The binder covers a mostly helical surface of an ECF-subfamily RNA polymerase sigma-70 factor from Actinomycetes. Hydrophobic side chains from neighbouring helices form a patch on this surface, bordered by arginines, aspartates and a short glycine-containing loop. The binder is a nanobody (VHH) of 123 residues.

Target sequence: MACRTRQSVIEVDLEALRRGDDIAFLELVNAYHPTLLRLALVYSPSREVAEEAVQETWIAVLRALDGFEGRSTLRTWICRILINTARRRSAAENRSLPFSSVADGDDTPAVEPERFLRSGPYAGHWASPLHDWSTIPEHTLLAGELQDVVARAIAALSDNQRVVITLRDVEGWTSDEVCELLGVDAGHQRVILHRARSRVRAALERYLSPEVTGV

Starting nanobody sequence: QVQLVETGGGLVQAGGSLRLSCVASGGSSIIYSMGWFRQAPGKERDFVAGINTFTGSTYYQDSVKGRFTISRDNAKNTVYLQMNSLKPEDTAVYYCKASLLTFRGGAGVYAVWGRGTLVTVSS

Backbone model:
């Protein structure tokens, strides 16, 4: 039968949450706050604005929880609130945003990649081991160095590519969950994900090549 | 830093009524829920009634539904528990609880409890 461990972690007592049970809500916050911050940093012009969007999201979740109908997972619903909150806050700045009707093909990051690197949302947080990327030469680097190179590569992606690879490979979301959240079809998501993975792989292969002759 | 003060407890005969009040004061944390719990001698503290401070939605333990009414004064962070048709099994110390959301040092959730007020329902 299917493993219940993942379902048990994300299954939340909705009635306890609606009653204001602080233990239930603390578990929810601990489970999803890092994810919300990672997404908010993509959608926001600065770290301060991203943190404000996450705070607004939690308040909005508390306000709207009575009306949650279960048409999606709670995680997807909360992340949708975050994306909508971040879009609203960024609209006054006329920023290009992930999946706001701009197709993938823009290689220029909308947000300065450096902010993703400093004590950022990707430090030490992966949904799955990097060995799932078995085409990467192994055992030539410390695990920490490899994670830093991957984080830099992800930070340099286009906004659409960064969102998709973060959800799929860093957070471990299924294709269907990502399609539901972002409103993209599965074929389009697969193209974006393949491009994102290819760019990260290329960056890793370049970093792992000890000989640089471009002098 | 948030403090809760309960009032309104006392001795009442079965079938009677009491109204408990809880005033929340101090602090800048966001109170997203307030409610009442009770603890009879030798028993665990049990949920009685709660209110979502954003929506006003109310929730009740089954044994008090229809007899107890929780309400809130939106202007004052004050919560009331109107207790009607009281029974001897309602005898307990009644505690006010506030559930708070804070963003100081990251997102955090915690509870604040009042000191409690004794309700005694005599036969």
């Amino acid at each position: 039968m299917a493993c219940r461990t993942r379902q048990s972690v994300i299954e939340v007592d909705l009635e306890a949450l609606r009653r204001g049970d602080d233990i239930a809500f603390l578990e929810l916050v601990n489970a999803y706050h890092p994810t919300l911050l990672r997404l908010a940093l993509v959608y926001s012009p600065s770290r301060e604005v991203a943190e404000e969007a996450v705070q607004e999201t939690w308040i909005a979740v508390l306000r709207a929880l009575d009306g949650f109908e279960g048409r999606s997972t709670l995680r997807t619903w909360i992340c949708r609130i975050l994306i909508n909150t971040a879009r609203r806050r960024s609209a006054a700045e006329n920023r290009s945003l992930p999946f706001s009707s701009v197709a993938d093909g823009d290689d220029t990051p909308a947000v300065e990649p450096e902010r993703f690197l400093r004590s950022g949302p990707y430090a030490g947080h992966w949904a799955s081991p990097l060995h799932d990327w078995s085409t990467i030469p192994e055992h030539t680097l410390l695990a920490g160095e490899l994670q830093d190179v991957v984080a830099r590569a992800i930070a340099a992606l286009s906004d659409n590519q960064r969102v998709v690879i973060t959800l799929r490979d860093v957070e471990g979301w299924t294709s269907d969950e990502v399609c539901e959240l972002l409103g993209v079809d599965a074929g389009h998501q697969r193209v974006i994900l393949h491009r994102a993975r290819s760019r990260v792989r290329a960056a890793l292969e370049r970093y792992l090549s000890p000989e640089v002759t471009g002098v | 830093q948030v403090q809760l003060v309960e009032t309104g407890g006392g001795l009442v005969q079965a079938g009677g009524s009491l109204r408990l009040s809880c005033v929340a004061s101090g602090g800048s944390s966001i109170i997203y829920s307030m409610g009442w719990f009770r603890q009879a001698p030798g028993k665990e503290r049990d949920f009685v009634a709660g209110i979502n401070t954003f929506t006003g939605s109310t929730y009740y333990q089954d044994s008090v539904k229809g007899r107890f009414t929780i309400s809130r004064d939106n202007a004052k962070n004050t919560v009331y528990l109107q207790m009607n048709s009281l029974k001897p099994e309602d005898t307990a110390v009644y505690y006010c609880k506030a559930s708070l959301l804070t963003f100081r040092g990251g997102a955090g959730v915690y509870a604040v409890w009042g000191r409690g007020t004794l309700v005694t329902v005599s036969s």

All structures and binding effects described here are a prediction model's estimates, and none has been measured. Residues are numbered sequentially along each chain, not by an antibody scheme, and every mutation is in the binder.

## Trial 1: A111D

A111, in CDR3, only grazes target D22. Per the model, binding after A111D moves downward, and the starting design is kept. The variant has no reliable pose, but placing one carboxylate beside another probably causes repulsion.

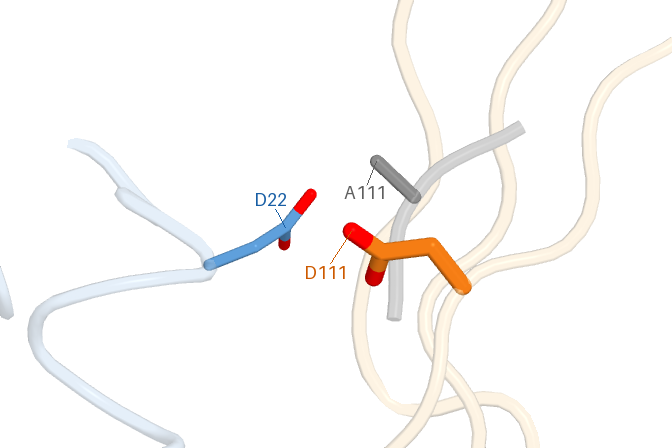
A111D beside target D22, with the old side chain in gray, the new one in orange and target residues in blue. Each close-up shows one of several predicted models, with close polar atoms joined by dashes; the description keeps to bonds found in a majority of the models.

## Trial 2: N52K

N52, in CDR2, makes marginal contact with target L62 and D66. With N52K installed, the nanobody is predicted to be a superior binder, and it becomes the best design so far. The lysine forms a salt bridge with target D66, packs against R18 and hydrogen-bonds to the R18 backbone. Its reach and positive charge likely account for the gain, although nearby contacts also rearrange.

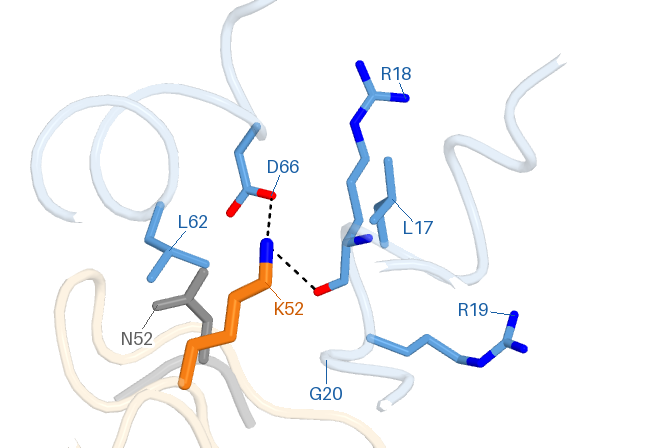
N52K with target R18, R19, L62 and D66.

## Trial 3: Y32S

Y32, in CDR1, rests against target F25 and L62 and hydrogen-bonds to D22. Y32S appears in the model to impair binding severely and is discarded. No dependable pose emerges. Serine is presumably too small to replace an aromatic ring on the hydrophobic patch.

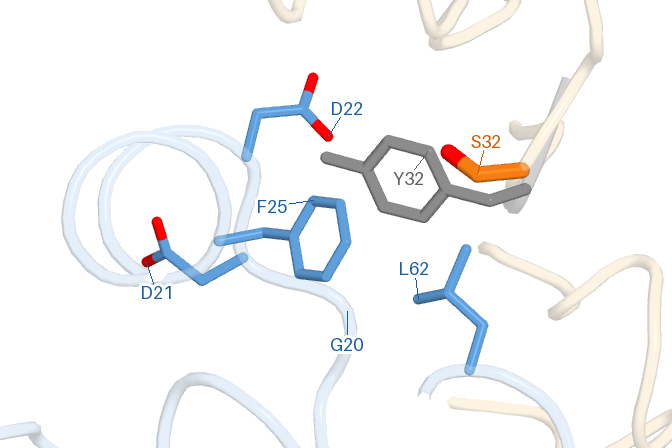
Y32S with target G20, D22, F25 and L62.

## Trial 4: Y32N/Y59F

Y32 has the same contacts as before, while Y59 in CDR2 lies against target R18 and R19 and hydrogen-bonds to the R18 backbone. Set against the best design so far, Y32N/Y59F has inferior predicted binding and is dropped. N32 only brushes target D22 and L62, and F59 retains just the packing on R19. Either the lost ring or the lost hydroxyl could be responsible.

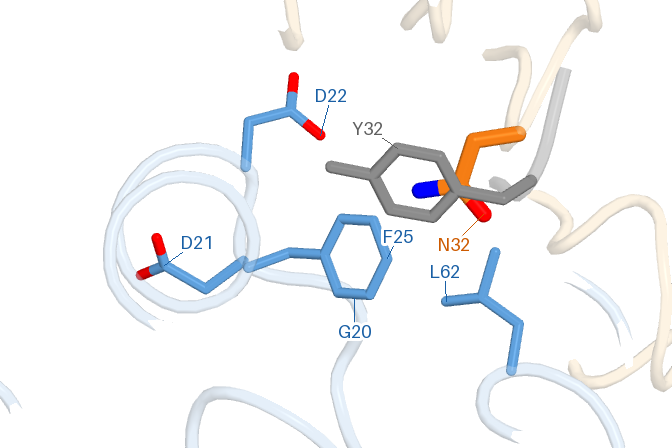
Y32N with target G20, D22, F25 and L62.

## Trial 5: F54L

F54, in CDR2, packs against target I59, L62 and R63. For F54L the computed call is improved binding, and the mutation is carried forward with N52K. Leucine keeps target L62 and R63 but gives up I59, and binder Y32 and S99 lose their hydrogen bonds to target D22. These losses do not explain the gain; a smaller hydrophobic side chain may simply fit more easily.

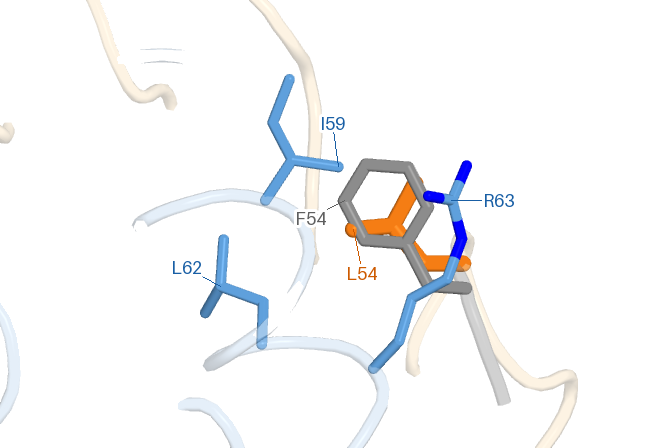
F54L with target I59, L62 and R63.

## Trial 6: V109R

V109, in CDR3, sits against target D22, F25, L26 and V29. Modelled binding falls sharply after V109R, so valine stays. The variant cannot be placed with confidence. Although arginine might pair with target D22, a long charged side chain probably suits this largely hydrophobic site poorly.

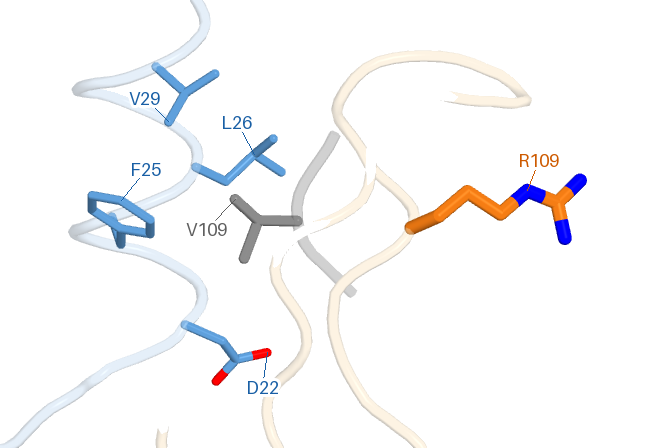
V109R, laid onto the earlier design's pose, with target D22, F25, L26 and V29.

## Trial 7: K97R

K97, at the base of CDR3, forms a salt bridge with target D22. K97R is expected to give an inferior binder and is not retained. Arginine preserves the bridge, and binder Y32 and S99 regain hydrogen bonds to target D22. The contacts leave the decline unexplained, though the bulkier guanidinium group may fit less well.

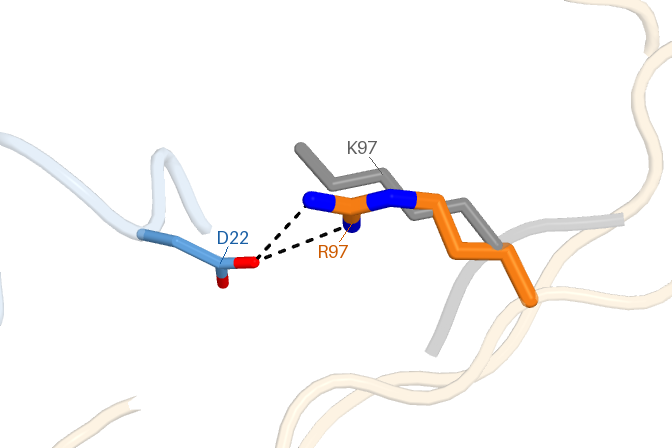
K97R with target D22.

## Trial 8: S33A/K52R

S33, in CDR1, lightly touches target R19 and G20. K52 bridges to target D66, packs on R18 and R19, and hydrogen-bonds to the R18 backbone. S33A/K52R is predicted to improve binding, and both mutations join F54L in the best design so far.

A33 settles against target G20. R52 keeps the salt bridge and the R18 contacts and adds a hydrogen bond to the target L62 backbone. Binder S99 now bonds to the target G20 backbone, Y59 bonds to D66 in place of R18, and framework F47 packs on R19. A closer fit to the loop and arginine's additional donors are both plausible causes, and the trial cannot separate them.

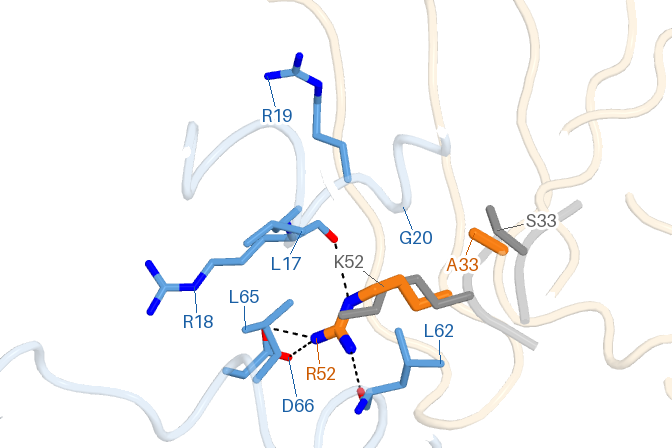
S33A/K52R with target R18, R19, G20, L62 and D66.

## Trial 9: A33Q

A33 packs against target G20. The A33Q variant shows inferior computed binding, and alanine is kept. Glutamine adds hydrogen bonds to target D22 and the G20 backbone, but binder Y32 loses target G20, F47 loses R19, and R52 loses its bond to L62. The longer side chain seems to gain its own contacts at its neighbours' expense.

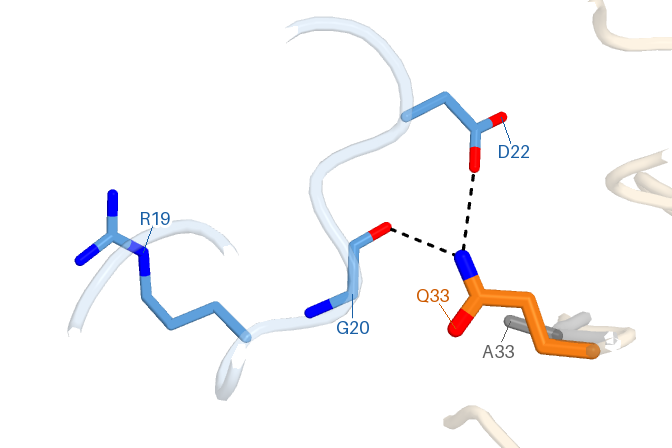
A33Q with target R19, G20 and D22.

## Trial 10: I30L/S99D

I30 in CDR1 contacts target I59, and S99 in CDR3 hydrogen-bonds to the target G20 backbone. Predicted binding is greatly weakened by I30L/S99D, and neither mutation is kept. There is no trustworthy pose to inspect. An aspartate close to target D21 and D22 is the more obvious suspect, but the leucine's effect is not isolated.

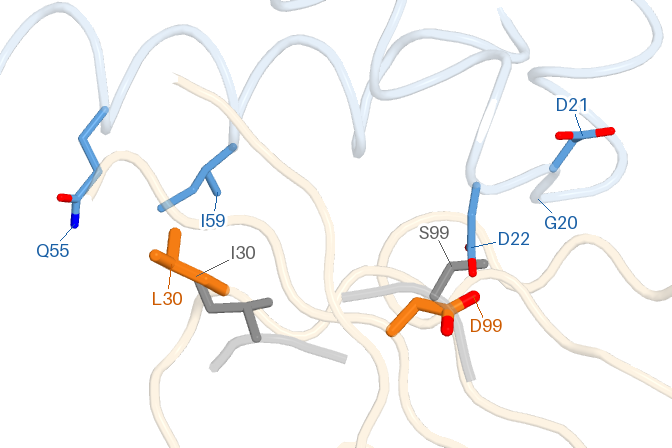
I30L/S99D with target G20, D21, D22, Q55 and I59.

## Trial 11: Y59K/S99W

Y59 packs on target R18 and R19 and hydrogen-bonds to D66, while S99 bonds to the G20 backbone. Per the model, binding drops steeply after Y59K/S99W, and the pair is rejected. The pose is again uncertain. Lysine may be repelled by the target's arginines, tryptophan may be too large to sit beside the loop, or both.

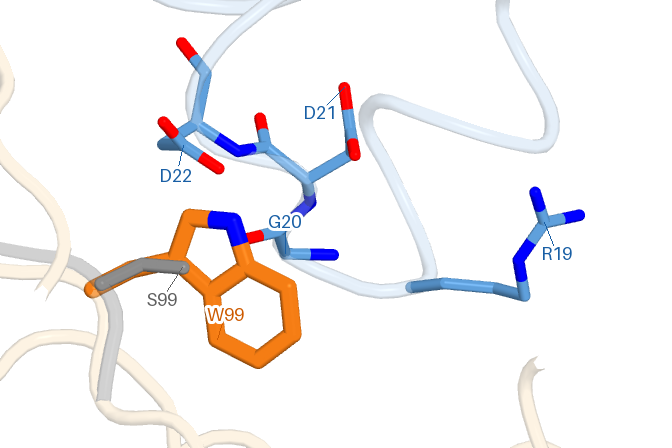
S99W, laid onto the earlier design's pose, with target R19, G20, D21 and D22.

## Trial 12: Y32Q/A107M

Y32 covers target G20, F25 and L62, and A107 in CDR3 touches target H33. With Y32Q/A107M, the nanobody is predicted to be a far poorer binder, so the best design so far stands. Q32 keeps target L62 and bonds to the G20 backbone but leaves F25. M107 trades target H33 for F25, V29 and W58. Loss of the tyrosine ring would fit the Y32S result, although methionine may also disturb the interface.

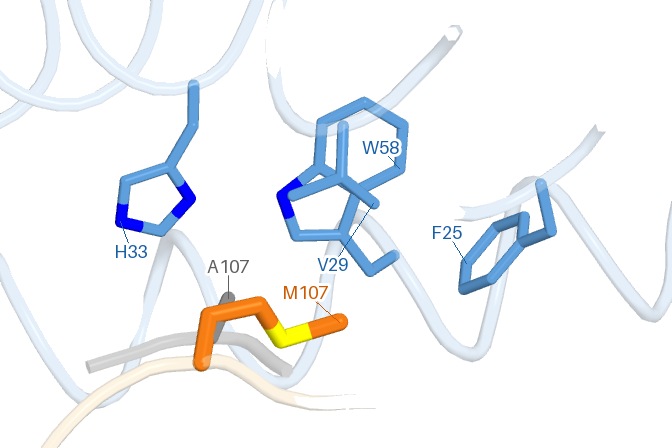
A107M with target F25, V29, H33 and W58.

## Trial 13: Y59Q

Y59 spans target R18, R19 and D66. Y59Q appears to impair modelled binding and is set aside. Glutamine retains only the packing on target R19, and binder R52 loses its bond to the target L62 backbone. Tyrosine probably suits this site because its ring lies along the arginines while its hydroxyl reaches a hydrogen-bond acceptor.

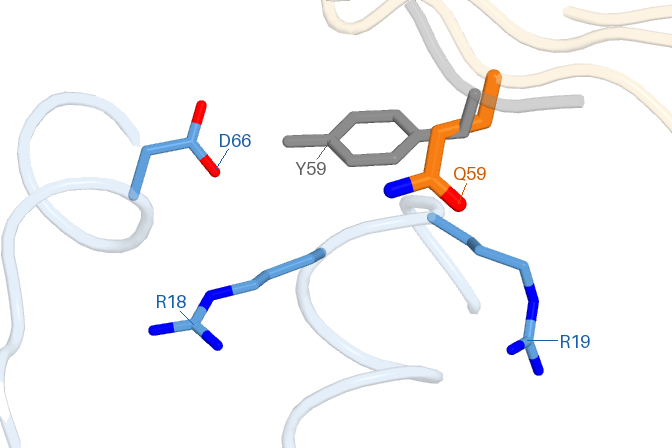
Y59Q with target R18, R19 and D66.

## Trial 14: A33M

A33 has target G20 as its partner. Compared with the best design so far, A33M has far inferior predicted binding and is not adopted. Methionine reaches target R19 as well as G20, but binder Y32 and S99 both lose their G20 contacts. Together with A33Q, this suggests there is little room for a long side chain, polar or not.

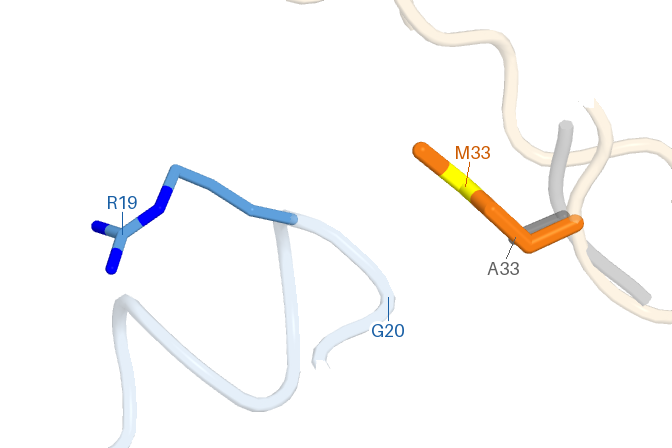
A33M with target R19 and G20.

## Trial 15: F103V/V109I

In CDR3, F103 packs against target Q55, W58 and I59, and V109 against D22, F25, L26 and V29. The computed call for F103V/V109I is much weaker binding, and both original residues remain. V103 contacts target H33 and Q55 but loses W58 and I59, while I109 loses V29. Reduced hydrophobic coverage is a likely cause, though it cannot be assigned to one mutation.

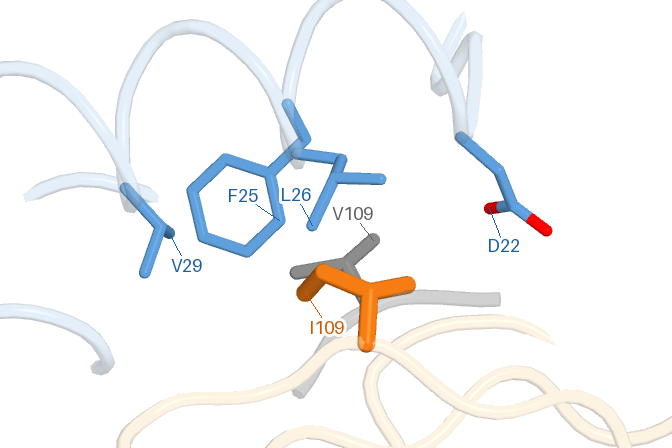
V109I with target D22, F25, L26 and V29.

## Trial 16: L101Y

L101, in CDR3, rests on target F25. Modelled binding declines after L101Y, and leucine is retained. Tyrosine extends to target W58 and I59 while keeping F25, but binder F103 loses target W58 and V109 loses V29. The ring seems to compete for surface that its neighbours already cover.

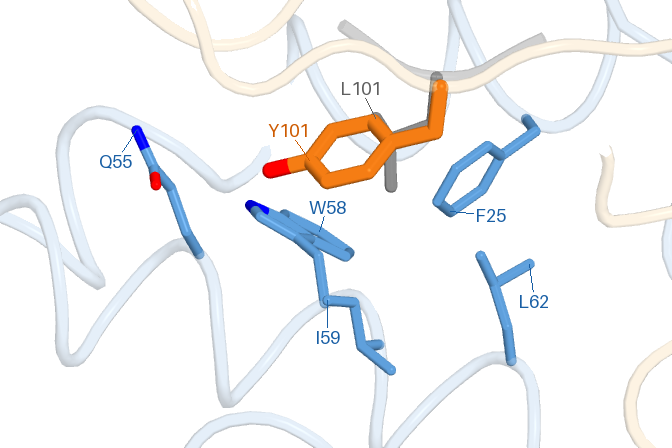
L101Y with target F25, W58 and I59.

## Trial 17: L54D

L54 packs against target L62 and R63. L54D is expected to make a much inferior binder and is discarded. Aspartate touches only target R63, without a salt bridge, and binder R52 loses its bridge to target D66. Since both phenylalanine and leucine cover target L62, the position probably needs a hydrophobic side chain, and a negative charge may also interfere with R52.

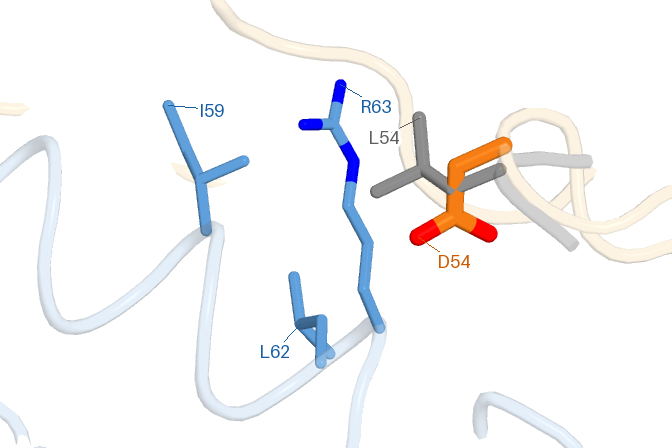
L54D with target I59, L62 and R63.

## Trial 18: A107W

A107 contacts target H33. A107W is predicted to impair binding and is not carried forward. Tryptophan keeps target H33 and adds V29, so the contacts give no clear reason for the decline. Its bulk may be awkward for CDR3 to accommodate.

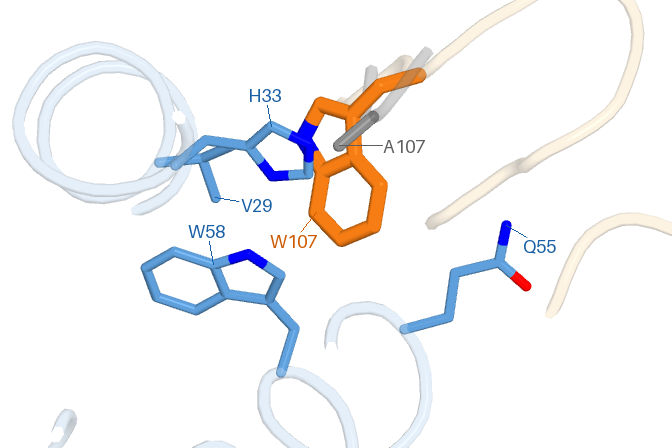
A107W with target V29, H33 and W58.

## The resulting design

The best design overall comes from trial 8 and differs from the start by S33A/N52R/F54L. Its predicted binding is far better than that of the starting nanobody, and its modelled interface is moderately confident.

Final sequence: QVQLVETGGGLVQAGGSLRLSCVASGGSSIIYAMGWFRQAPGKERDFVAGIRTLTGSTYYQDSVKGRFTISRDNAKNTVYLQMNSLKPEDTAVYYCKASLLTFRGGAGVYAVWGRGTLVTVSS

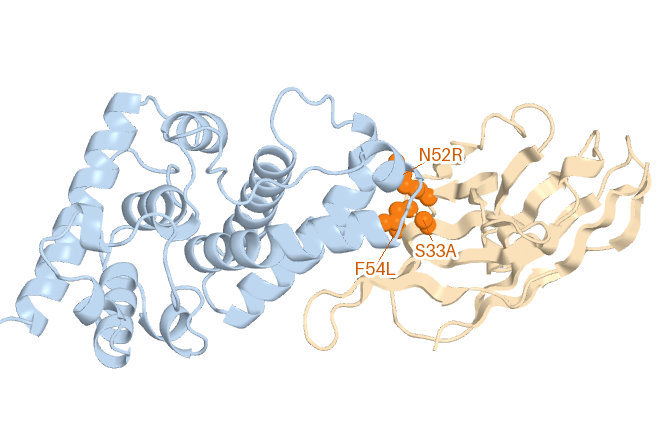
The whole final complex, with the target in pale blue, the binder in pale orange and side chains that differ from the start as orange spheres.

## What the target wants from a binder

The predictions favor hydrophobic side chains of matched size across the target's helical patch. Binder Y32 supplies an aromatic ring over target F25 and L62, and L54 covers L62 and R63. In CDR3, L101 rests on target F25, F103 on W58 and I59, and V109 on F25, L26 and V29. The evidence for F103 comes only from a double mutation.

At the polar border, the predictions favor a long, positive side chain at binder position 52, pairing with target D66 and donating hydrogen bonds to the backbone. Lysine is preferred to arginine at 97, opposite target D21 and D22, and tyrosine suits 59, alongside target R18 and R19. Against target G20, small residues are favored at binder position 33 and, less certainly, at 99.

The model disfavors acidic residues near target D22, charges at the hydrophobic positions 54 and 109, loss of the ring at 32, and added bulk at 33, 101 or 107. Extra contacts alone are a poor guide, because several larger side chains touch more of the target while displacing their neighbours and lowering predicted binding.